The binder covers a mostly helical surface on a DUF6455 domain-containing protein from Thalassobacter, where charged and polar side chains mingle with leucines and a proline. It is an antibody Fv, with heavy-chain residues marked H: and light-chain residues L:, numbered sequentially along each chain. Unprefixed residues belong to the target. All structures and outcomes here are computed predictions, not measurements.

Target sequence: MALGDPRLHQDLMNRMAEAQGFDLRAEEAKGTLSAGDTSDMLLRCRGCGDVGGCTKALDAGEVPETCNNESRWDALRAISRM

Starting design, the first lead: VH: EVQLQESGAELMKPGASVKISCKATGYTYTNPFTEWIKQRPGHSLEWIGEIDVVYGNTYYNEKVKGKVTFTADASSNTAYMQLSSLTSEDSAVYYCARFIYGKEYWGQGTTLTVSS VL: DIELTQSPATLSVTPGDSVSLSCRASQSVSDSLHWYQQKSHESPRLLIKYADILASGIPSRFSGSGSGTDFTLSINSVETEDFGVYFCQQSDSESVTFGGGTKLDIK

Folding the sequences together gives this model.
């Protein structure tokens, strides 16, 4: 299966972070995300089976119910609660 | 500010090979994918493929299989595209592009002329 | 591959006219349709993303509409800086494809 458009998926990842109160650029600066982490996240996002559902949820100001990067979002939420 | 600088124009003979570079500057955090796009004179844009500059993973348009090879140097944030066995059909402007933090950055284009 | 058919191939107008450019996909691309402008001797520039979202820094006289297979780029009151070629691009399929372009010329 071909991967999704990286331009689209970088945008979706940024919007997904914003919807959950994260700024990916800030997480990178703090060291809670590495360049390798971002590459892995983007590759997982590009393999998403429901881009349309994700896009529509984010357009409505909602967080999608499922995401290939859920474990990464969980990790960032856990760090932010410390 | 992010800038993409491509290597200079190339004049090549049929059958030769050429390597075009795309260096990203002004970016301290790597969006890993550099896209390559071809545009022949008077034609539309054609996606060639992409490379993950961090891990070196490559993805090619099936139409360019065997023609194009991507490599990268993560330390200099530079992507390379090699075109082999050049023909007149390879004469085009070649763009690199990156999508960083909701913005789209394009190189200035590298003009390749293959003359018989 | 999803084919994108743009029409008309060329559109000649006087500054101040309002125009609509068409892009039709061979199969549904949902909302994953984007519009680019390319002026003479310049790199492409993203105008509209996801059918109807204006890209950063793009004048509000540009707008996009459509979903599925039929998409329109509208320019309200064309300015002299708008002449050039306009491409649609889909990102829904297994590979990225572009339309053949519509050239917007001064009449």
């Amino acid at each position: 299966m071909a991967l999704g458009d990286p331009r689209l998926h970088q945008d979706l990842m940024n919007r997904m972070a914003e919807a959950q109160g994260f700024d990916l650029r800030a997480e990178e600066a703090k060291g809670t995300l590495s360049a390798g982490d971002t590459s892995d996240m983007l590759l997982r996002c590009r393999g998403c089976g429901d881009v349309g559902g994700c896009t529509k949820a984010l357009d409505a100001g909602e967080v999608p119910e499922t995401c290939n990067n859920e474990s990464r979002w969980d990790a960032l939420r856990a760090i932010s609660r410390m | 500010e992010v800038q993409l600088q491509e290597s200079g124009a190339e004049l090549m003979k049929p059958g030769a090979s050429v390597k075009i570079s795309c260096k990203a500057t002004g970016y301290t955090y790597t969006n890993p994918f550099t896209e390559w796009i071809k545009q022949r004179p008077g034609h539309s844009l054609e996606w060639i493929g992409e490379i993950d500059v961090v891990y070196g993973n490559t993805y090619y348009n099936e139409k360019v299989k065997g023609k194009v090879t991507f490599t990268a140097d993560a330390s200099s944030n530079t992507a390379y595209m090699q075109l082999s066995s050049l023909t007149s059909e390879d004469s085009a402007v070649y763009y690199c592009a990156r999508f960083i933090y909701g913005k789209e950055y394009w190189g200035q284009g590298t003009t390749l002329t293959v003359s018989s | 591959d999803i084919e994108l058919t743009q029409s008309p191939a060329t559109l000649s107008v006087t500054p101040g006219d309002s125009v609509s450019l068409s892009c039709r996909a061979s199969q549904s691309v949902s909302d994953s349709l984007h519009w680019y402008q390319q002026k003479s001797h310049e790199s492409p520039r993203l105008l509209i993303k996801y059918a109807d979202i204006l890209a950063s820094g793009i004048p509000s006289r540009f707008s996009g509409s459509g979903s599925g297979t039929d998409f329109t780029l509208s320019i309200n009151s064309v300015e002299t800086e708008d002449f050039g070629v306009y491409f649609c691009q889909q990102s829904d399929s297994e590979s990225v494809t572009f339309g053949g372009g519509t050239k917007l010329d001064i009449k």

## Design 1

If the binder is given H:Y29W + L:Y50N, it will likely bind about as well as before. In CDR-H1, H:Tyr29 rests against Glu28 and Ala35, and the larger tryptophan also reaches Leu24, Arg25 and Thr38. In CDR-L2, L:Tyr50 lies against Leu8 and hydrogen-bonds to its backbone, whereas asparagine only grazes Asp11. Gain and loss may cancel, or neither may matter much. The starting design stays the current lead.

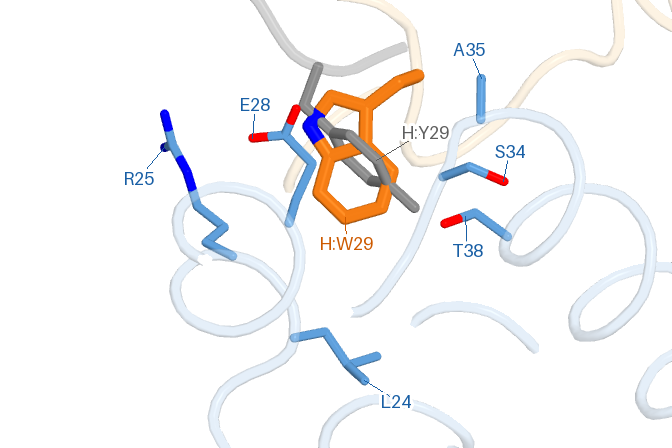
H:Y29W near Leu24, Arg25, Glu28, Ala35 and Thr38, with the old side chain gray, the new one orange and target residues blue. Each close-up shows one of several predicted models, with close polar atoms joined by dashes; the text follows the consensus of the predictions, so the two can differ.

## Design 2

Against this target, H:Y101N + L:E94R makes for a worse predicted binder. In the current lead, H:Tyr101 of CDR-H3 leans on Arg25, and L:Glu94 of CDR-L3 touches Ala2. The variant cannot be placed reliably, so its contacts are unknown. Losing a ring that can lie along an arginine is a plausible cost, but the charge reversal could also be responsible. Neither mutation is kept.

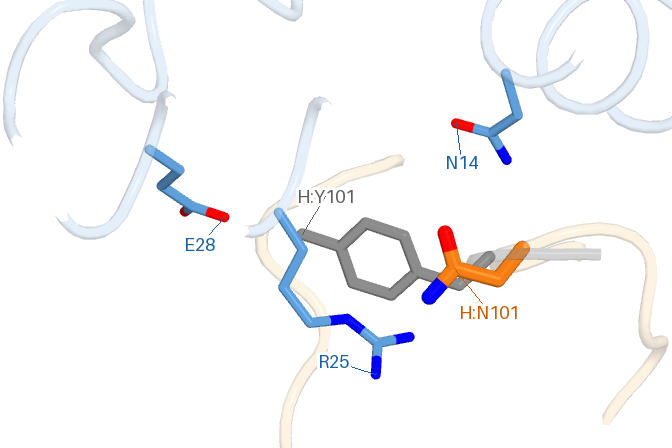
H:Y101N, overlaid on the lead's pose, with Asn14, Arg25 and Glu28.

## Design 3

H:F99Y seems, in the prediction, to help binding greatly. H:Phe99 in CDR-H3 sits against Arg7, Gln10 and Asp11, but has no polar group to offer them. Tyrosine keeps the ring against Arg7 and Asp11 and adds a hydrogen bond to Asp11, the likely source of the gain. Nearby, H:Tyr101 picks up a backbone hydrogen bond to Gln10 and contact with Asn14. This becomes the current lead.

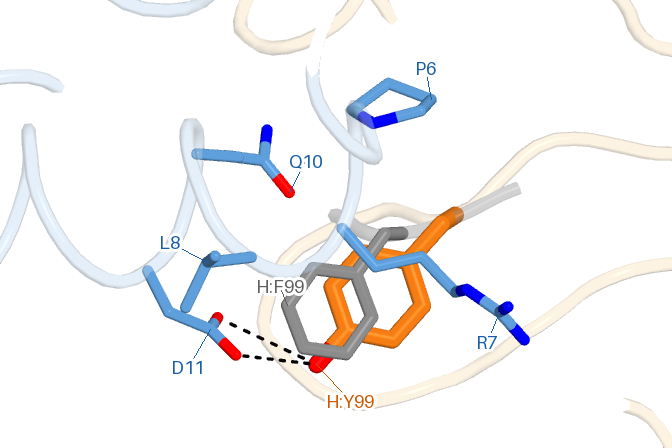
H:F99Y with Pro6, Arg7, Leu8, Gln10 and Asp11.

## Design 4

Following H:E50R, the complex is predicted to be far less stable. H:Glu50 in CDR-H2 forms a salt bridge with Arg46, and the variant has no dependable binding position. Arginine presumably both removes the attraction and sets a positive charge opposite another. The current lead keeps its glutamate.

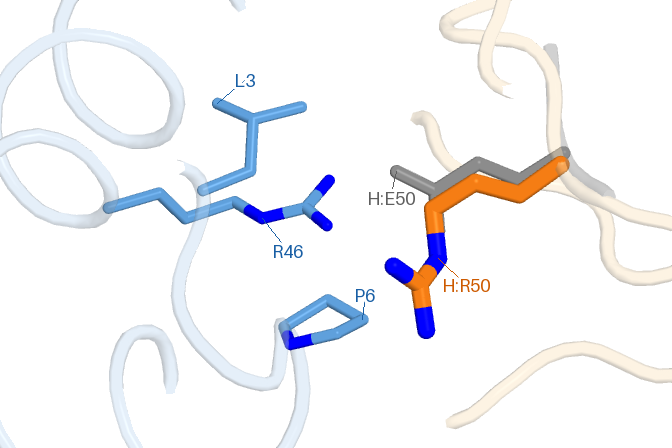
H:E50R, overlaid on the lead's pose, with Leu3, Pro6 and Arg46.

## Design 5

With H:Y27H + H:Y59V, the binder will likely hold the target about as well as the current lead does. H:Tyr27 in CDR-H1 touches Arg25 and hydrogen-bonds to Glu28, while H:Tyr59 in CDR-H2 meets Leu3. Neither smaller replacement keeps a consistent contact, which suggests that these tyrosines contribute little. The pair is not carried forward.

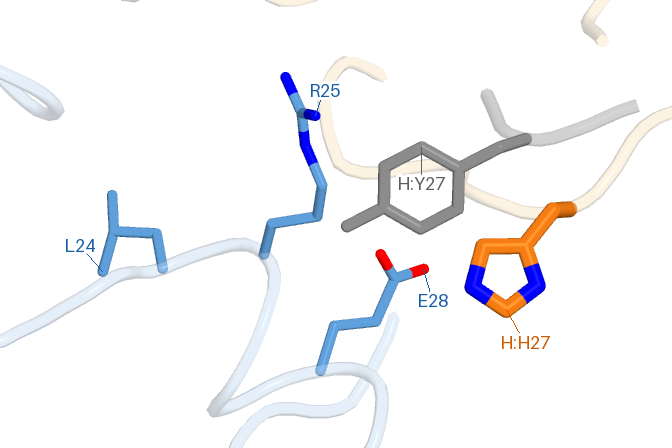
H:Y27H with Leu24, Arg25 and Glu28.

## Design 6

H:Y99R + L:Q89H makes for a far worse predicted binder. Both original residues meet Arg7: H:Tyr99 through packing, and L:Gln89 in CDR-L3 through a hydrogen bond. No trustworthy arrangement emerges for the variant. An arginine at H:99 might pair with Asp11, but it would also bring positive charge close to Arg7. The histidine's share of the loss is unknown, and both mutations are dropped.

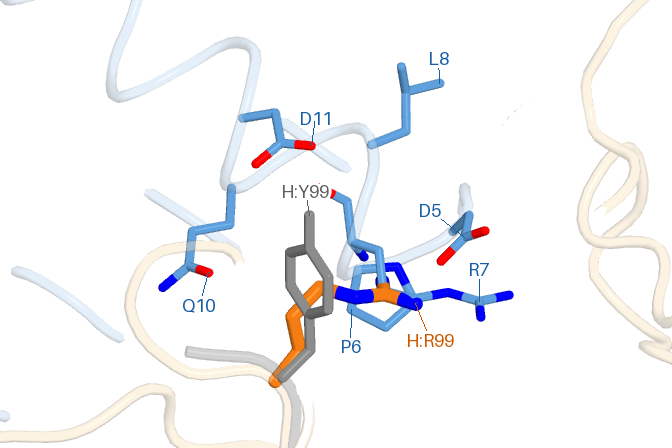
H:Y99R, overlaid on the lead's pose, with Asp5, Pro6, Arg7, Gln10 and Asp11.

## Design 7

L:Q89L appears to hurt predicted binding. Leucine is close to glutamine in size but cannot accept a hydrogen bond, and it only brushes Arg7. L:His34 in CDR-L1 also loses its hydrogen bond and packing with that arginine. Arg7 seems to need polar partners here, and removing one may unsettle its neighbors. The current lead stands.

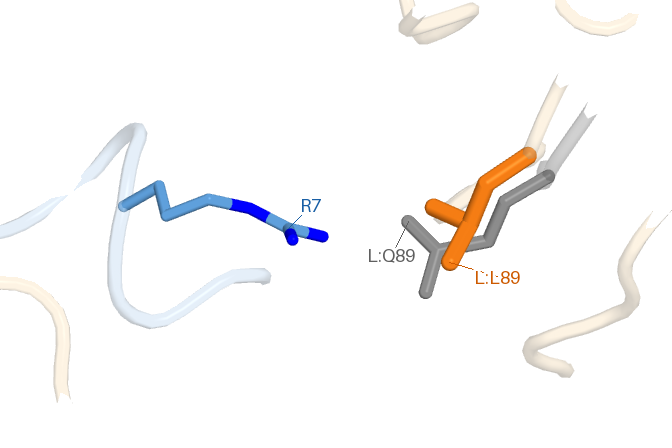
L:Q89L beside Arg7.

## Design 8

After H:P32S + H:F33L, the modelled complex is more stable. In CDR-H1, H:Pro32 simply rests against Ser39, whereas serine hydrogen-bonds to it. H:Phe33 lies against Leu42 and Arg46, while leucine finds a different, nonpolar partner in Pro6. Elsewhere, H:Tyr55 gains contact with Leu43, and H:Tyr29 leaves Ala35.

The new hydrogen bond, the repacking or the backbone freedom gained by removing proline could each help, and this pair cannot separate them. Both mutations enter the current lead.

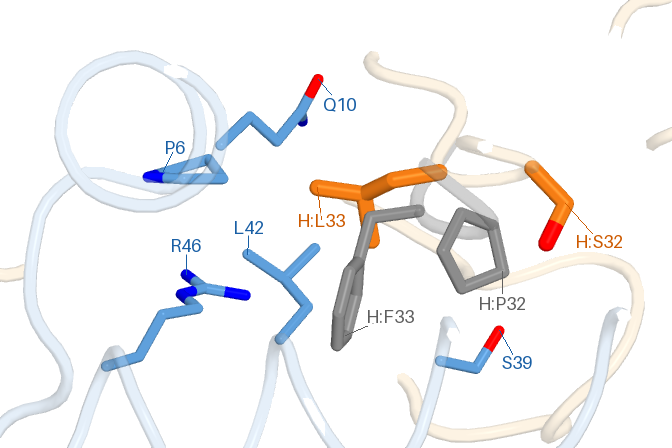
H:P32S + H:F33L with Pro6, Gln10, Ser39, Leu42 and Arg46.

## Design 9

Given H:N57F, the binder will likely bind far more weakly. H:Asn57 in CDR-H2 makes only glancing contact with Leu43, and the variant cannot be positioned with confidence. So slight a contact does not explain the loss. The bulky ring may crowd the interface, or the loop may need asparagine for its shape. The mutation is discarded.

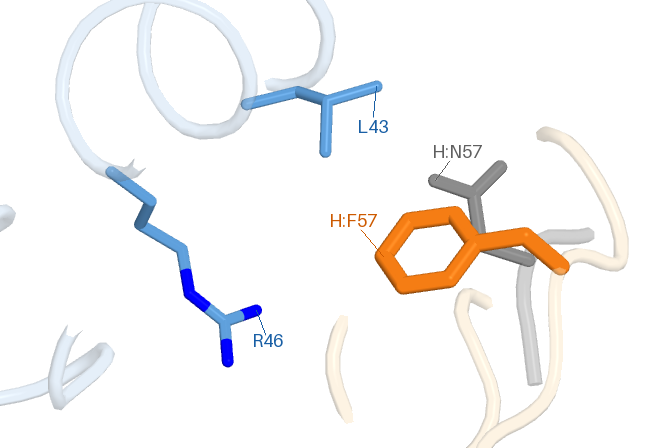
H:N57F, overlaid on the lead's pose, with Leu43 and Arg46.

## Design 10

H:G102N leaves predicted binding essentially unchanged. Glycine and asparagine both just skim Asp11 from this CDR-H3 position, and H:Tyr55 loses its packing against Asp40 at no evident cost. There seems to be room for a side chain, though this one gains nothing. The current lead is retained.

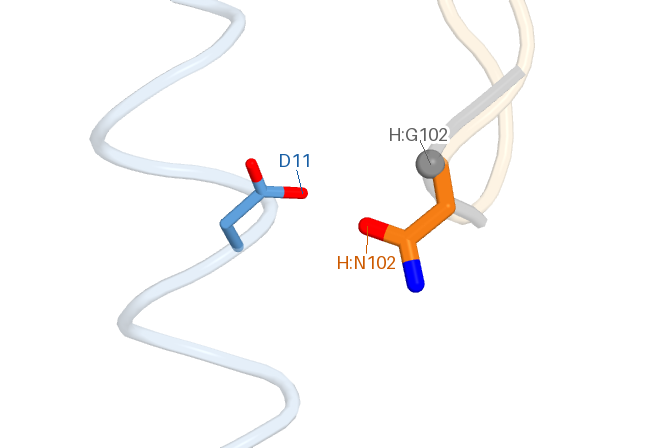
H:G102N beside Asp11.

## Design 11

H:Y99R + H:I100M looks very harmful to predicted binding. It removes the tyrosine that lies against Arg7, Gln10 and Asp11, and replaces a CDR-H3 isoleucine that hardly reaches Gln10. The variant has no reliable placement. Arginine at H:99 is shared with design 6, making it the main suspect, although it is not tested alone. Neither mutation is kept.

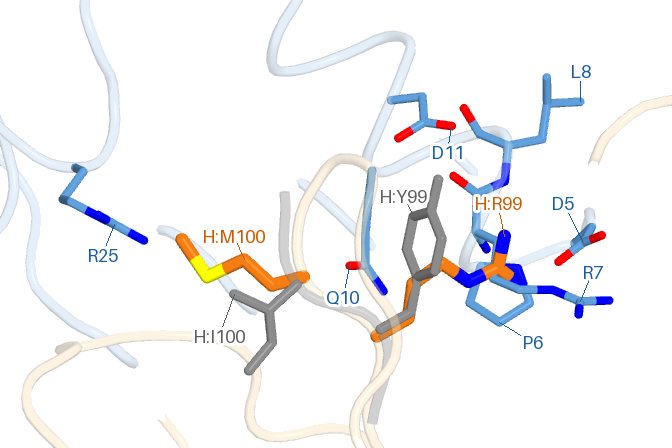
H:Y99R + H:I100M, overlaid on the lead's pose, with Pro6, Arg7, Gln10, Asp11 and Arg25.

## Design 12

Following H:G102D + L:Y50S, the complex is computed to be more stable. L:Tyr50 lies against Arg7 and Leu8 and hydrogen-bonds to their backbone, while serine scarcely reaches Leu8. H:Asp102, like the glycine, only grazes Asp11, so the direct contacts do not explain the gain.

Farther away, H:Tyr29 gains a hydrogen bond to Gln10 and packing against Gln10 and Leu24, while hydrogen bonds from H:Asp52 to Ser39 and H:Tyr55 to Asp40 disappear. The binder may be settling slightly differently, though neither mutation can be credited alone. This becomes the current lead.

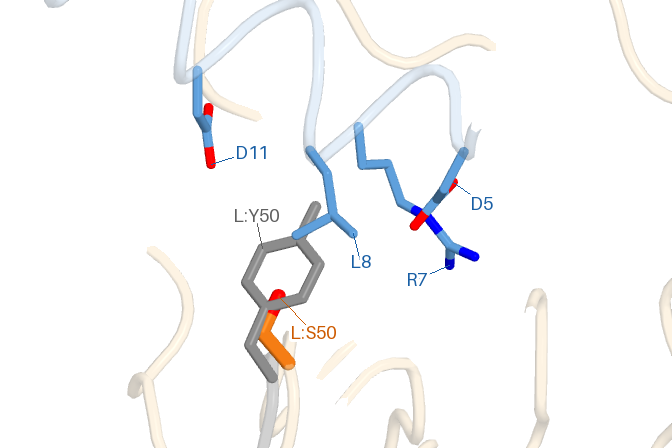
L:Y50S with Asp5, Arg7, Leu8 and Asp11.

## Design 13

If the binder receives H:S32D + H:Y101E, it will likely bind far worse. H:Ser32 hydrogen-bonds to Ser39, and H:Tyr101 lies against Asn14 and Arg25, with a backbone hydrogen bond to Asn14. The variant's position is too uncertain to read contacts from. Glutamate could in principle pair with Arg25, but the ring is lost, and either new charge may be costly to bury. The current lead is unchanged.

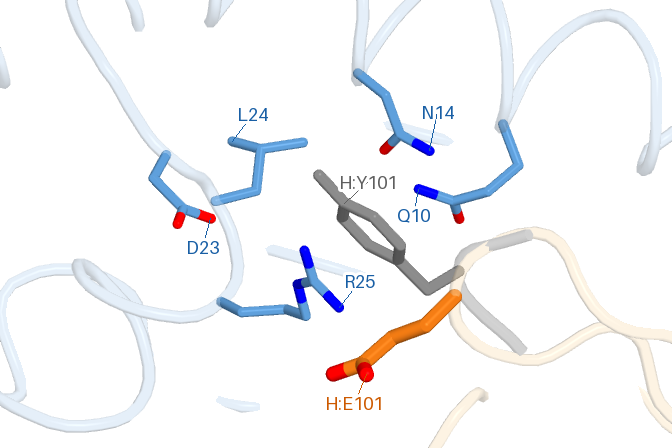
H:Y101E, overlaid on the lead's pose, with Gln10, Asn14, Asp23, Leu24 and Arg25.

## Design 14

Against the target, H:T58A + H:Y99W makes for a weaker predicted binder. Position H:58 in CDR-H2 has no lasting target contact with either residue. Tryptophan at H:99 preserves packing against Arg7 and Gln10 but loses Asp11, hydrogen bond included. That is the likelier cause, though an indirect effect of the alanine remains possible. Both are set aside.

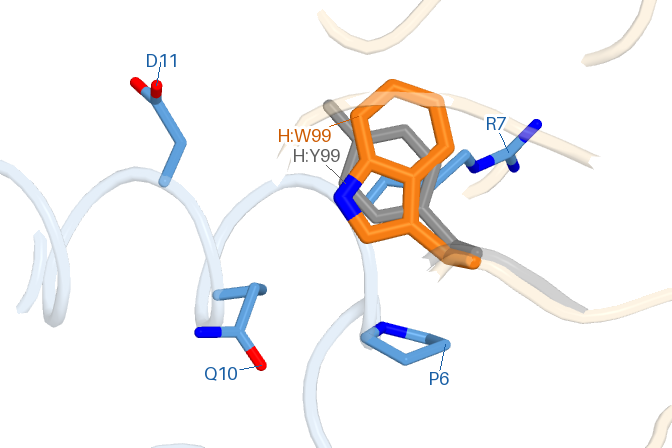
H:Y99W with Pro6, Arg7, Gln10 and Asp11.

## Design 15

H:Y99N seems to hurt predicted binding badly. Asparagine still touches Arg7 but loses Gln10 and Asp11, and H:Tyr29 also stops packing against Gln10. A short polar side chain apparently cannot replace a ring that both fills this space and carries a hydroxyl out to Asp11. The current lead keeps its tyrosine.

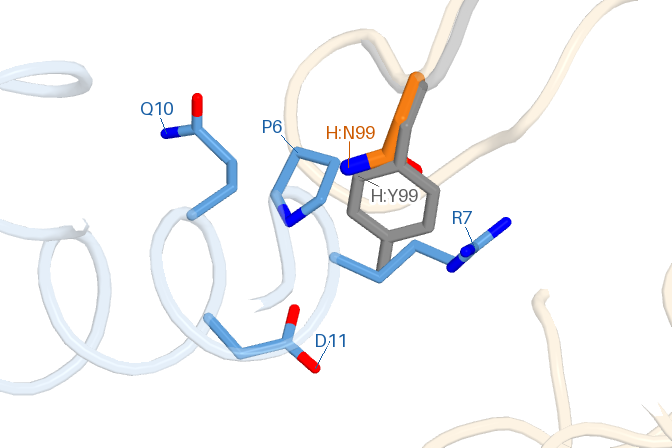
H:Y99N with Pro6, Arg7, Gln10 and Asp11.

## The final design

Design 12 is the best overall, carrying H:P32S + H:F33L + H:F99Y + H:G102D + L:Y50S. Its interface is modelled with confidence, and it is predicted to bind far better than the starting design.

Final sequence: VH: EVQLQESGAELMKPGASVKISCKATGYTYTNSLTEWIKQRPGHSLEWIGEIDVVYGNTYYNEKVKGKVTFTADASSNTAYMQLSSLTSEDSAVYYCARYIYDKEYWGQGTTLTVSS VL: DIELTQSPATLSVTPGDSVSLSCRASQSVSDSLHWYQQKSHESPRLLIKSADILASGIPSRFSGSGSGTDFTLSINSVETEDFGVYFCQQSDSESVTFGGGTKLDIK

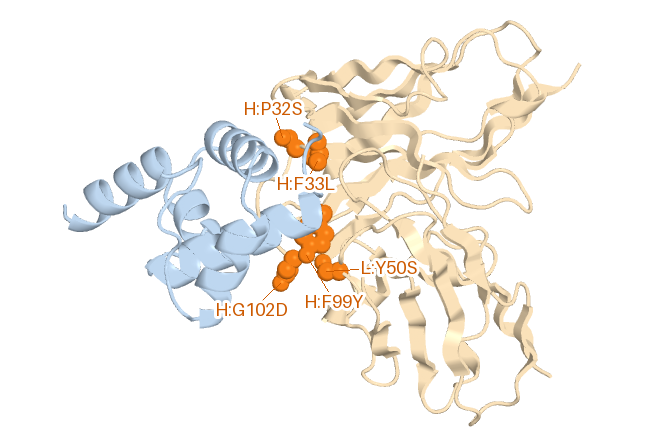
The whole final complex, with the target pale blue, the binder pale orange and side chains that differ from the start as orange spheres.

## What this target wants

The predictions favor a binder built around Arg7, Gln10 and Asp11. Tyrosine suits H:99 best among the residues tried, apparently because it combines ring packing with a hydrogen bond to Asp11. Arg7 is modelled with polar partners around it: L:Gln89, L:His34 and L:Tyr36 form hydrogen bonds, and H:Glu104 a salt bridge. L:Lys49 pairs with Asp11. Of these partners, only L:Gln89 is tested.

Elsewhere, the predictions favor an acidic H:50 facing Arg46, and the combination of H:Ser32 bonded to Ser39 with H:Leu33 against Pro6. Tyrosine at H:101, along Asn14 and Arg25, looks worth keeping, though it is only replaced in paired mutations. H:27, H:59, H:102 and L:50 appear more tolerant, and serine at L:50 with aspartate at H:102 is favored.

The predictions argue against positive charge at H:50 and probably H:99, a short side chain at H:99, a nonpolar one at L:89, and a bulky ring at H:57.